Student: The target is a bacterial 4-vinyl reductase 4VR domain-containing protein, with the sequence: MADPRDMILGEIQVAASKAMGSSAGAMMRQAGLKASHKIWPELPAGLSVEEAGKIMREGISGIKGFGSFSACEEDGLVKIAFSDCYFASLSADSGQPCGQQPICYFGFGLVEETLARLTGKRTKVELISRDEANGVCHETATPR

The starting minibinder is: SPSDVFLEALAEILEIMRSVLIRRQAAGEALSEEQRSSFLELADVVMDNLPDFASDGASEDIIERARRAAERFRRALNQ

Here is the predicted structure of the unmutated complex.
Amino acid sequence: MADPRDMILGEIQVAASKAMGSSAGAMMRQAGLKASHKIWPELPAGLSVEEAGKIMREGISGIKGFGSFSACEEDGLVKIAFSDCYFASLSADSGQPCGQQPICYFGFGLVEETLARLTGKRTKVELISRDEANGVCHETATPR
Amino acid sequence: SPSDVFLEALAEILEIMRSVLIRRQAAGEALSEEQRSSFLELADVVMDNLPDFASDGASEDIIERARRAAERFRRALNQ
């Protein structure tokens, strides 16, 4: 029996890939920003990146399709990972590579806004690389 | 709950996708039959699965907000 969250997320990715055009990433990023405030109406402030990462991982797991989330700070740079996301299984069907699908940008916007709320750091999240062997998308959150 | 979190994300995604439809209509850019079919399938899958979230303990408020988002999205397809 299919999980209704997976069914719905799959249809979102198909529809977005076919119909949102070149602005799909920016639009999905905006949706993620707005979702931050709906998912977490209230959040603590002044947290470290690592503390913020734990809160975000718990909330993001509720969406399901983004797999495991982590965030840490190394050498003043915020590094982000999404592991084992469901959307990797859809990349061949959508024609868009894993890590570059419109739904991935929803995750980027969600992280950008939520990180700013928890830590005060306003950032842009961008894909750096995809580790296909381990199923990990590596991103950075760089200062805006 | 996890179901509440999912439905909050879903509602925002549907609203942004609806805004794309409205912008295309204002620009005179028709959807292809394939594009329209994928949007309709999305709306139908959402509507068909909302009762499952009630059974999983999602709040009635967020289920209703997600339902309204899906209905607004579907309505935009008919414009």

Tutor: All structures and binding effects here are computed predictions that only experiments could confirm.

Student: Does binding survive mutating the binder's glutamate 8 to tyrosine?

Tutor: No, it is predicted to weaken sharply. Glu8, on helix 1, lies against the target's Lys38, while the variant cannot be placed reliably. An acid probably suits that positive neighbour better. The starting design remains our template, the best so far.

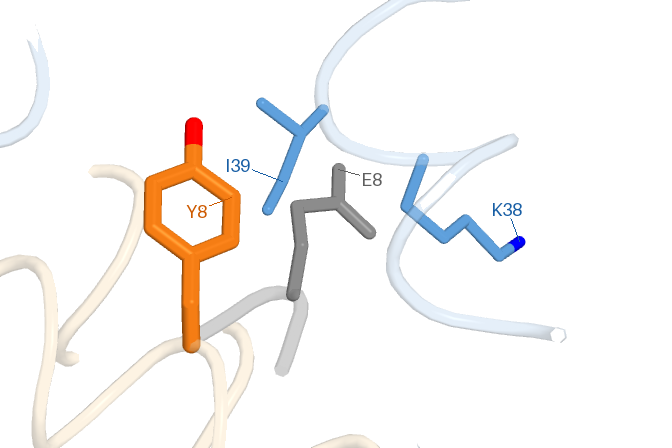
Glutamate 8 to tyrosine, with the old side chain gray, the new one orange, and target Lys38 and Ile39 blue. Only one of the repeated predictions is pictured each time, with dashes for its possible hydrogen bonds; the text follows the consensus of the predictions, so the two can differ.

Student: How does leucine 10 to glutamate rank against the template?

Tutor: Far below it in predicted binding. Leu10, on helix 1, touches target Ile8. Glutamate reaches Ile12 as well, but placing a charge against these oily side chains is probably costly.

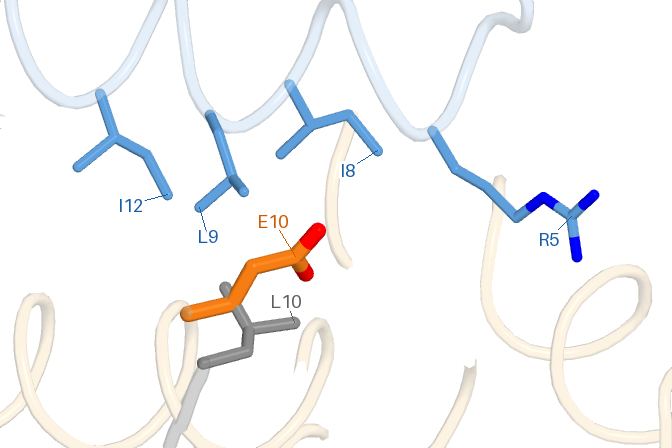
Leucine 10 to glutamate, with target Ile8, Leu9 and Ile12.

Student: Does isoleucine 13 to threonine give better affinity?

Tutor: No, much poorer predicted affinity. Ile13, on helix 1, meets target Ile12 and Phe106; threonine trades Phe106 for Met28. A smaller, polar side chain seems to fill this hydrophobic patch poorly.

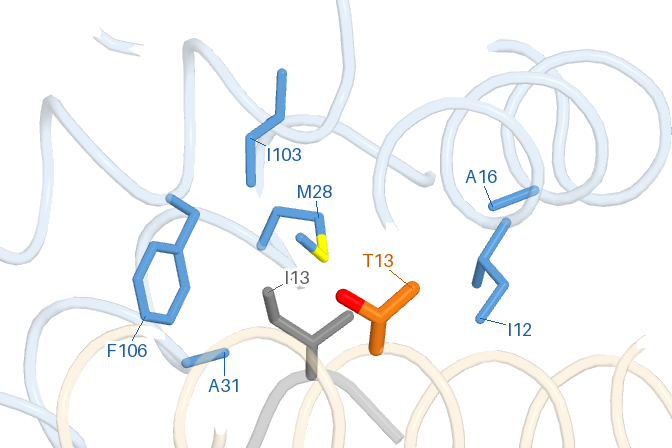
Isoleucine 13 to threonine, with target Ile12, Met28 and Phe106.

Student: Would the glutamate 12 to arginine variant bind better or worse?

Tutor: Far worse, by prediction. Glu12, on helix 1, sits against target Lys34, Ala35 and Lys38. Arginine yields no dependable bound structure, plausibly because those lysines repel it.

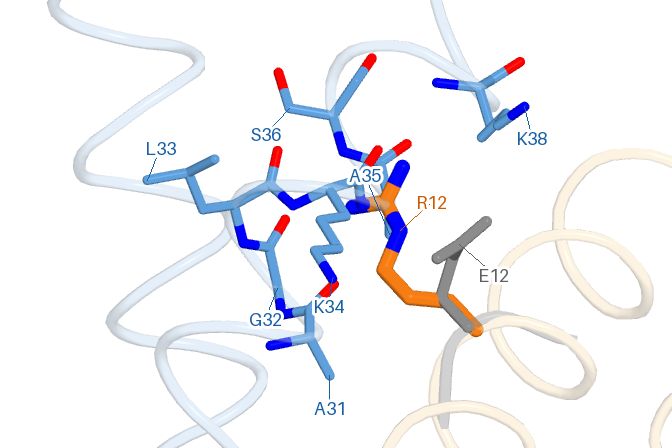
Glutamate 12 to arginine, overlaid on the earlier design's pose, with target Lys34, Ala35 and Lys38.

Student: Does proline 2 to glutamate lose or gain affinity?

Tutor: It gains predicted affinity. At the start of helix 1, Pro2 only grazes target Arg5 and Gly62. Glutamate rests on Gly62 and forms a salt bridge with Arg5, a pairing of opposite charges that likely explains the gain. This becomes the template.

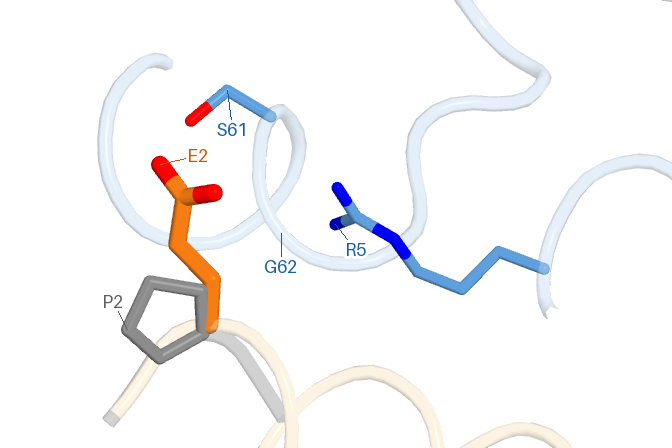
Proline 2 to glutamate, with target Arg5 and Gly62.

Student: For methionine 17 to phenylalanine, which way does binding move?

Tutor: Neither way appreciably, in the predictions. Met17, on helix 1, contacts target Ala15, Ala16 and Met20. Phenylalanine keeps these and adds Met28, apparently serving as a comparable hydrophobic filler. The template keeps methionine.

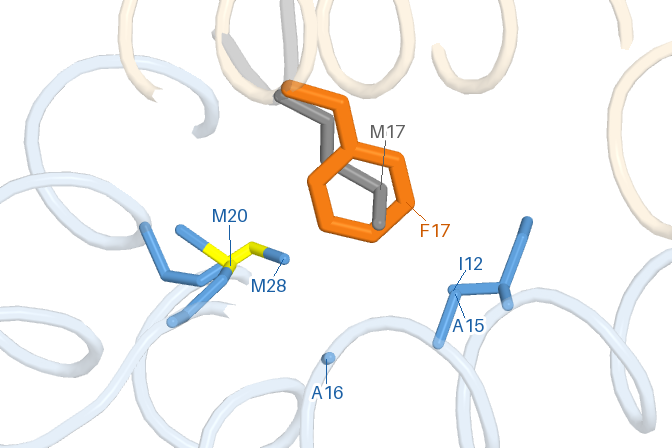
Methionine 17 to phenylalanine, with target Ala15, Ala16, Met20 and Met28.

Student: Does binding survive methionine 17 to lysine intact?

Tutor: No, modelled binding weakens greatly, and the variant's placement is uncertain. The same alanine and methionine patch that accepts a nonpolar ring presumably offers nothing to offset a charge.

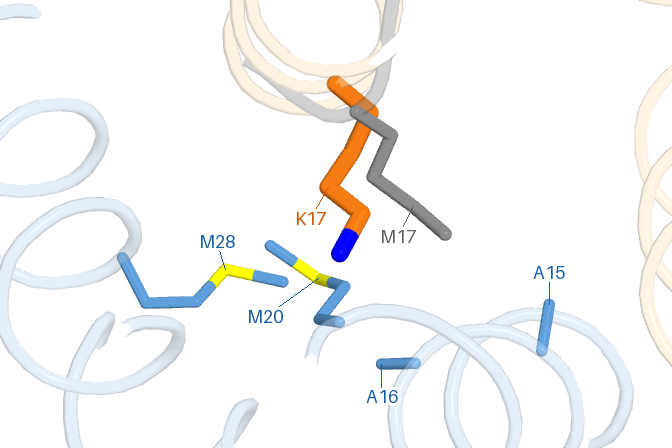
Methionine 17 to lysine, overlaid on the earlier design's pose, with target Ala15, Ala16 and Met20.

Student: Where does valine 46 to glutamine rank?

Tutor: Far below the template in computed binding. Val46, on helix 2, leans on target Ile8, whereas glutamine gives no trustworthy arrangement. Its longer, polar side chain may disrupt that hydrophobic fit.

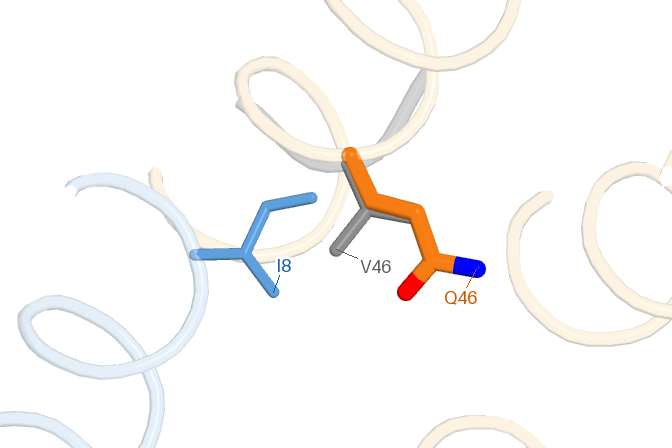
Valine 46 to glutamine, with target Ile8.

Student: Does arginine 23 to tyrosine improve affinity?

Tutor: No, expected affinity is much poorer. Arg23, on helix 1, lies against target Met27, while tyrosine finds no lasting partner. Perhaps a rigid ring cannot follow arginine's flexible reach, though that contact alone hardly explains so large a drop.

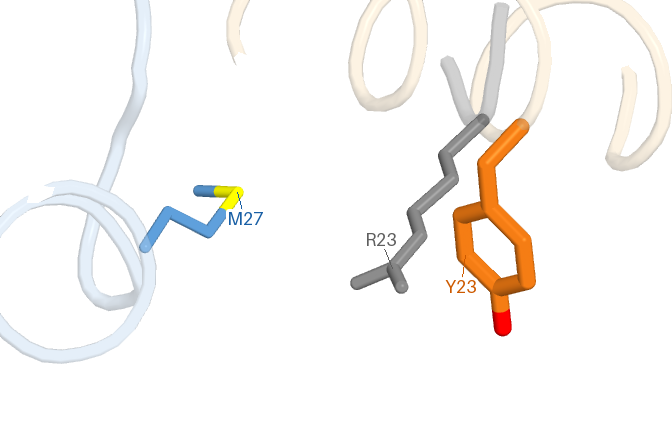
Arginine 23 to tyrosine, with target Met27.

Student: Would the isoleucine 16 to glutamate variant bind the target better or worse than the template?

Tutor: Better, the predictions say. On helix 1, glutamate keeps isoleucine's contacts with target Met27, Gln30 and Ala31 and adds a salt bridge to Lys34. The binder's Glu12 also pairs with target Lys38, although binder Arg23 leaves Met27. Matching the lysines' charge probably helps, and this step updates the template.

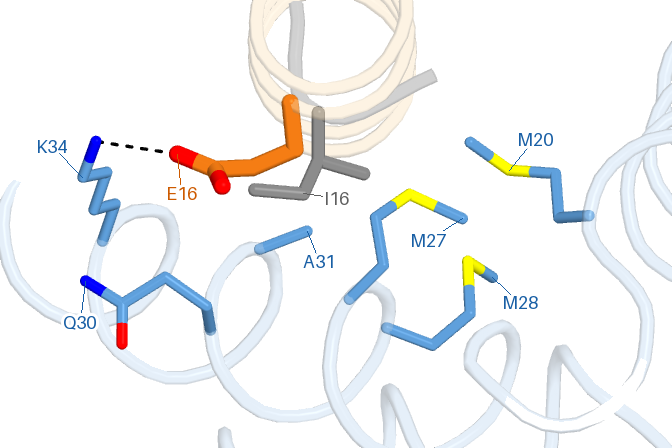
Isoleucine 16 to glutamate, with target Met27, Gln30, Ala31 and Lys34.

Student: Is affinity lost or gained with serine 38 to tyrosine?

Tutor: A gain is predicted. Ser38, on helix 2, scarcely reaches target Val14 and Ala15, whereas tyrosine covers Val14, Lys18 and Ala19. The binder's Arg24 also gains a hydrogen bond to target Ser23. Longer reach seems useful here, and Tyr38 joins the template.

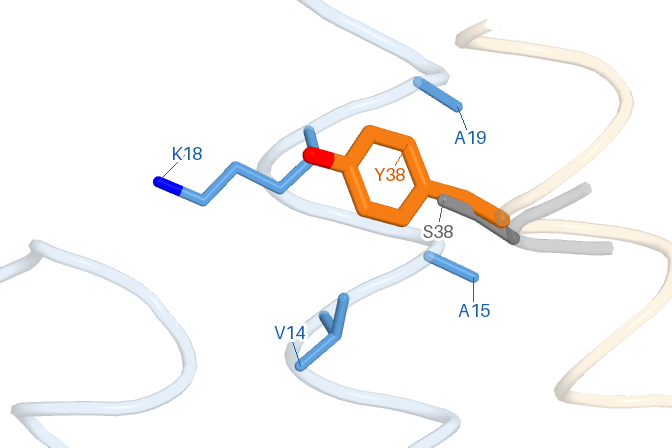
Serine 38 to tyrosine, with target Val14, Lys18 and Ala19.

Student: Does binding survive glutamate 16 to tyrosine?

Tutor: No, it is expected to weaken severely. A neutral ring cannot keep the salt bridge to target Lys34, and no reliable complex emerges. Since neutral isoleucine does give a defined interface, tyrosine's bulk may also matter.

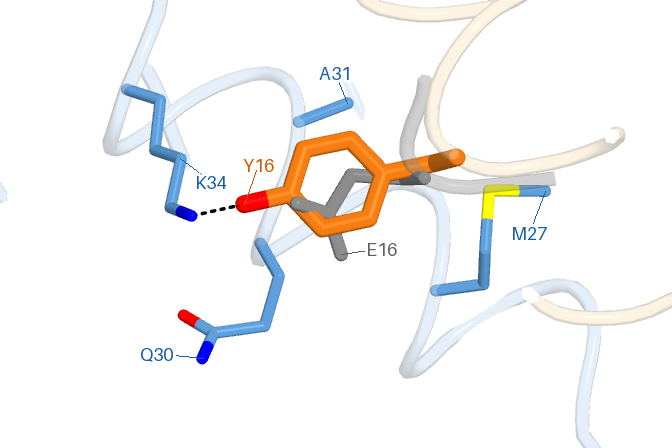
Glutamate 16 to tyrosine, with target Met27, Gln30 and Lys34.

Student: How does leucine 10 to tryptophan rank?

Tutor: Far below the template in modelled binding. The side chain moves from target Ile8 to Ile12, the binder shifts, and its Glu2 loses the bridge to target Arg5. Tryptophan looks too large, so with glutamate also faring badly, both size and polarity appear to count.

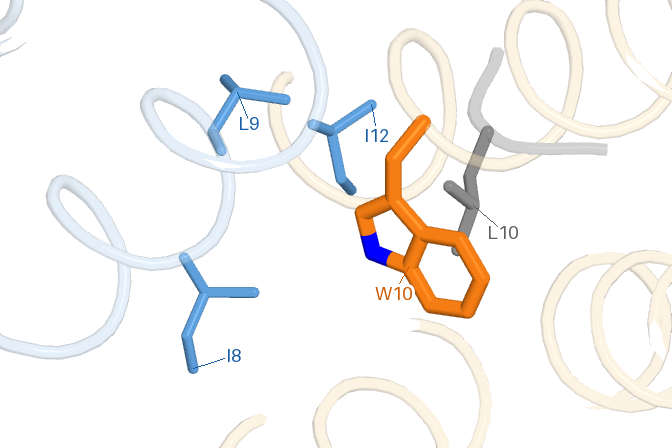
Leucine 10 to tryptophan, with target Ile8 and Ile12.

Student: Does alanine 9 to leucine give better affinity?

Tutor: No, predicted affinity is about equal. Either residue on helix 1 touches target Phe106, so the extra bulk seems tolerated without finding new partners. The template keeps alanine.

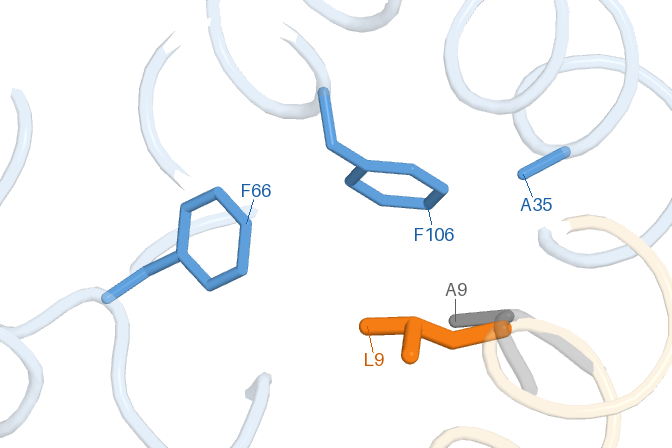
Alanine 9 to leucine, with target Ala35, Phe66 and Phe106.

Student: Would the tyrosine 38 to glutamate variant bind better or worse?

Tutor: Neither; computed binding is about the same. Glutamate gives up target Val14 and Ala19 and approaches the like-charged Glu11, but still touches Lys18. Reaching that lysine, which serine does not, may matter more than having a ring. Tyr38 stays.

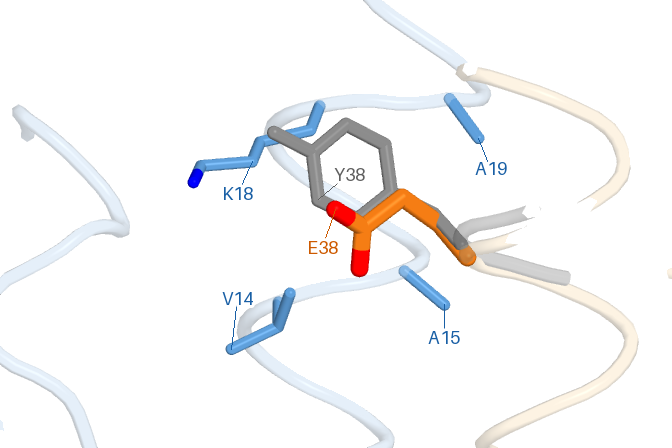
Tyrosine 38 to glutamate, with target Val14, Lys18 and Ala19.

Student: Does phenylalanine 53 to tyrosine lose or gain affinity?

Tutor: It loses predicted affinity. On helix 2, tyrosine retains phenylalanine's contacts with target Pro4, Arg5 and Ile8 and adds a backbone hydrogen bond with Arg5. However, helix 1 contacts rearrange, with binder Asp4 replacing Glu2 as that arginine's salt-bridge partner. Accommodating the hydroxyl may cost more than the new contacts return.

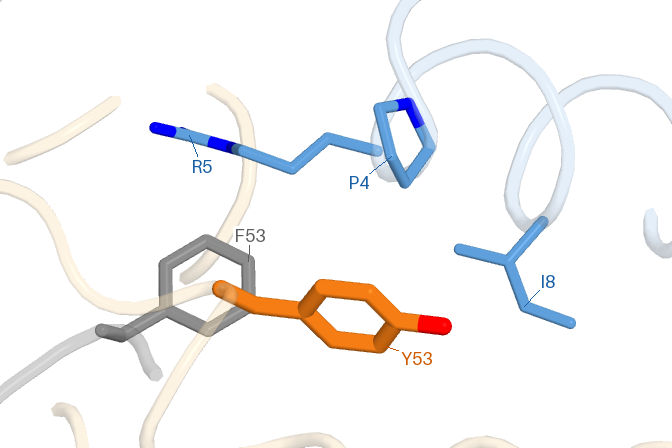
Phenylalanine 53 to tyrosine, with the old binder overlaid on the new pose and target Pro4, Arg5 and Ile8.

Student: For glutamate 2 to valine, which way does binding move?

Tutor: Steeply downward, by prediction. Glu2 pairs with target Arg5 and rests against Lys64; valine merely brushes Lys64. The binder's Asp56 takes up the arginine, apparently without compensating. Like proline, valine lacks the charge this position seems to favor.

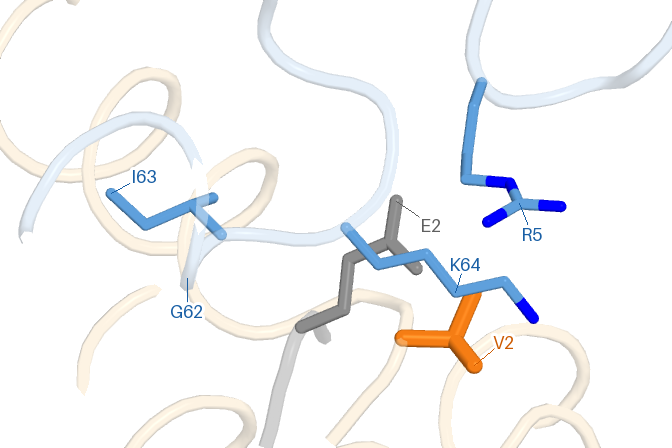
Glutamate 2 to valine, with target Arg5 and Lys64.

Student: Which design comes out best overall?

Tutor: The one carrying three mutations: proline 2 to glutamate, isoleucine 16 to glutamate and serine 38 to tyrosine. It is predicted to bind far better than the start, with a confidently modelled interface. Its sequence is: SESDVFLEALAEILEEMRSVLIRRQAAGEALSEEQRSYFLELADVVMDNLPDFASDGASEDIIERARRAAERFRRALNQ

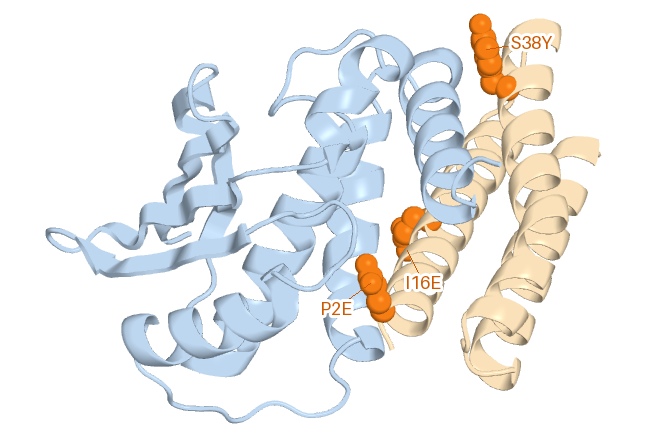
The final complex, with the target pale blue, the binder pale orange and the mutated side chains as orange spheres.

Student: So what does this target want from a binder?

Tutor: The predictions favor a snug hydrophobic centre. The binder's Leu10, Val46 and Phe53 gather around target Ile8, binder Ile13 meets target Ile12 and Phe106, and methionine or phenylalanine at binder position 17 covers target Met20. Position 9 accepts alanine or leucine.

Around that centre, they favor acids facing the target's positive residues: binder Glu2 at Arg5, and binder Glu8, Glu12 and Glu16 along Lys34 and Lys38. Binder position 38 does best with a side chain that reaches target Lys18, and position 23 prefers arginine to tyrosine, for unclear reasons.

They disfavor charged or polar groups in the centre, a ring as large as tryptophan at position 10, and neutral or positive replacements for those acids.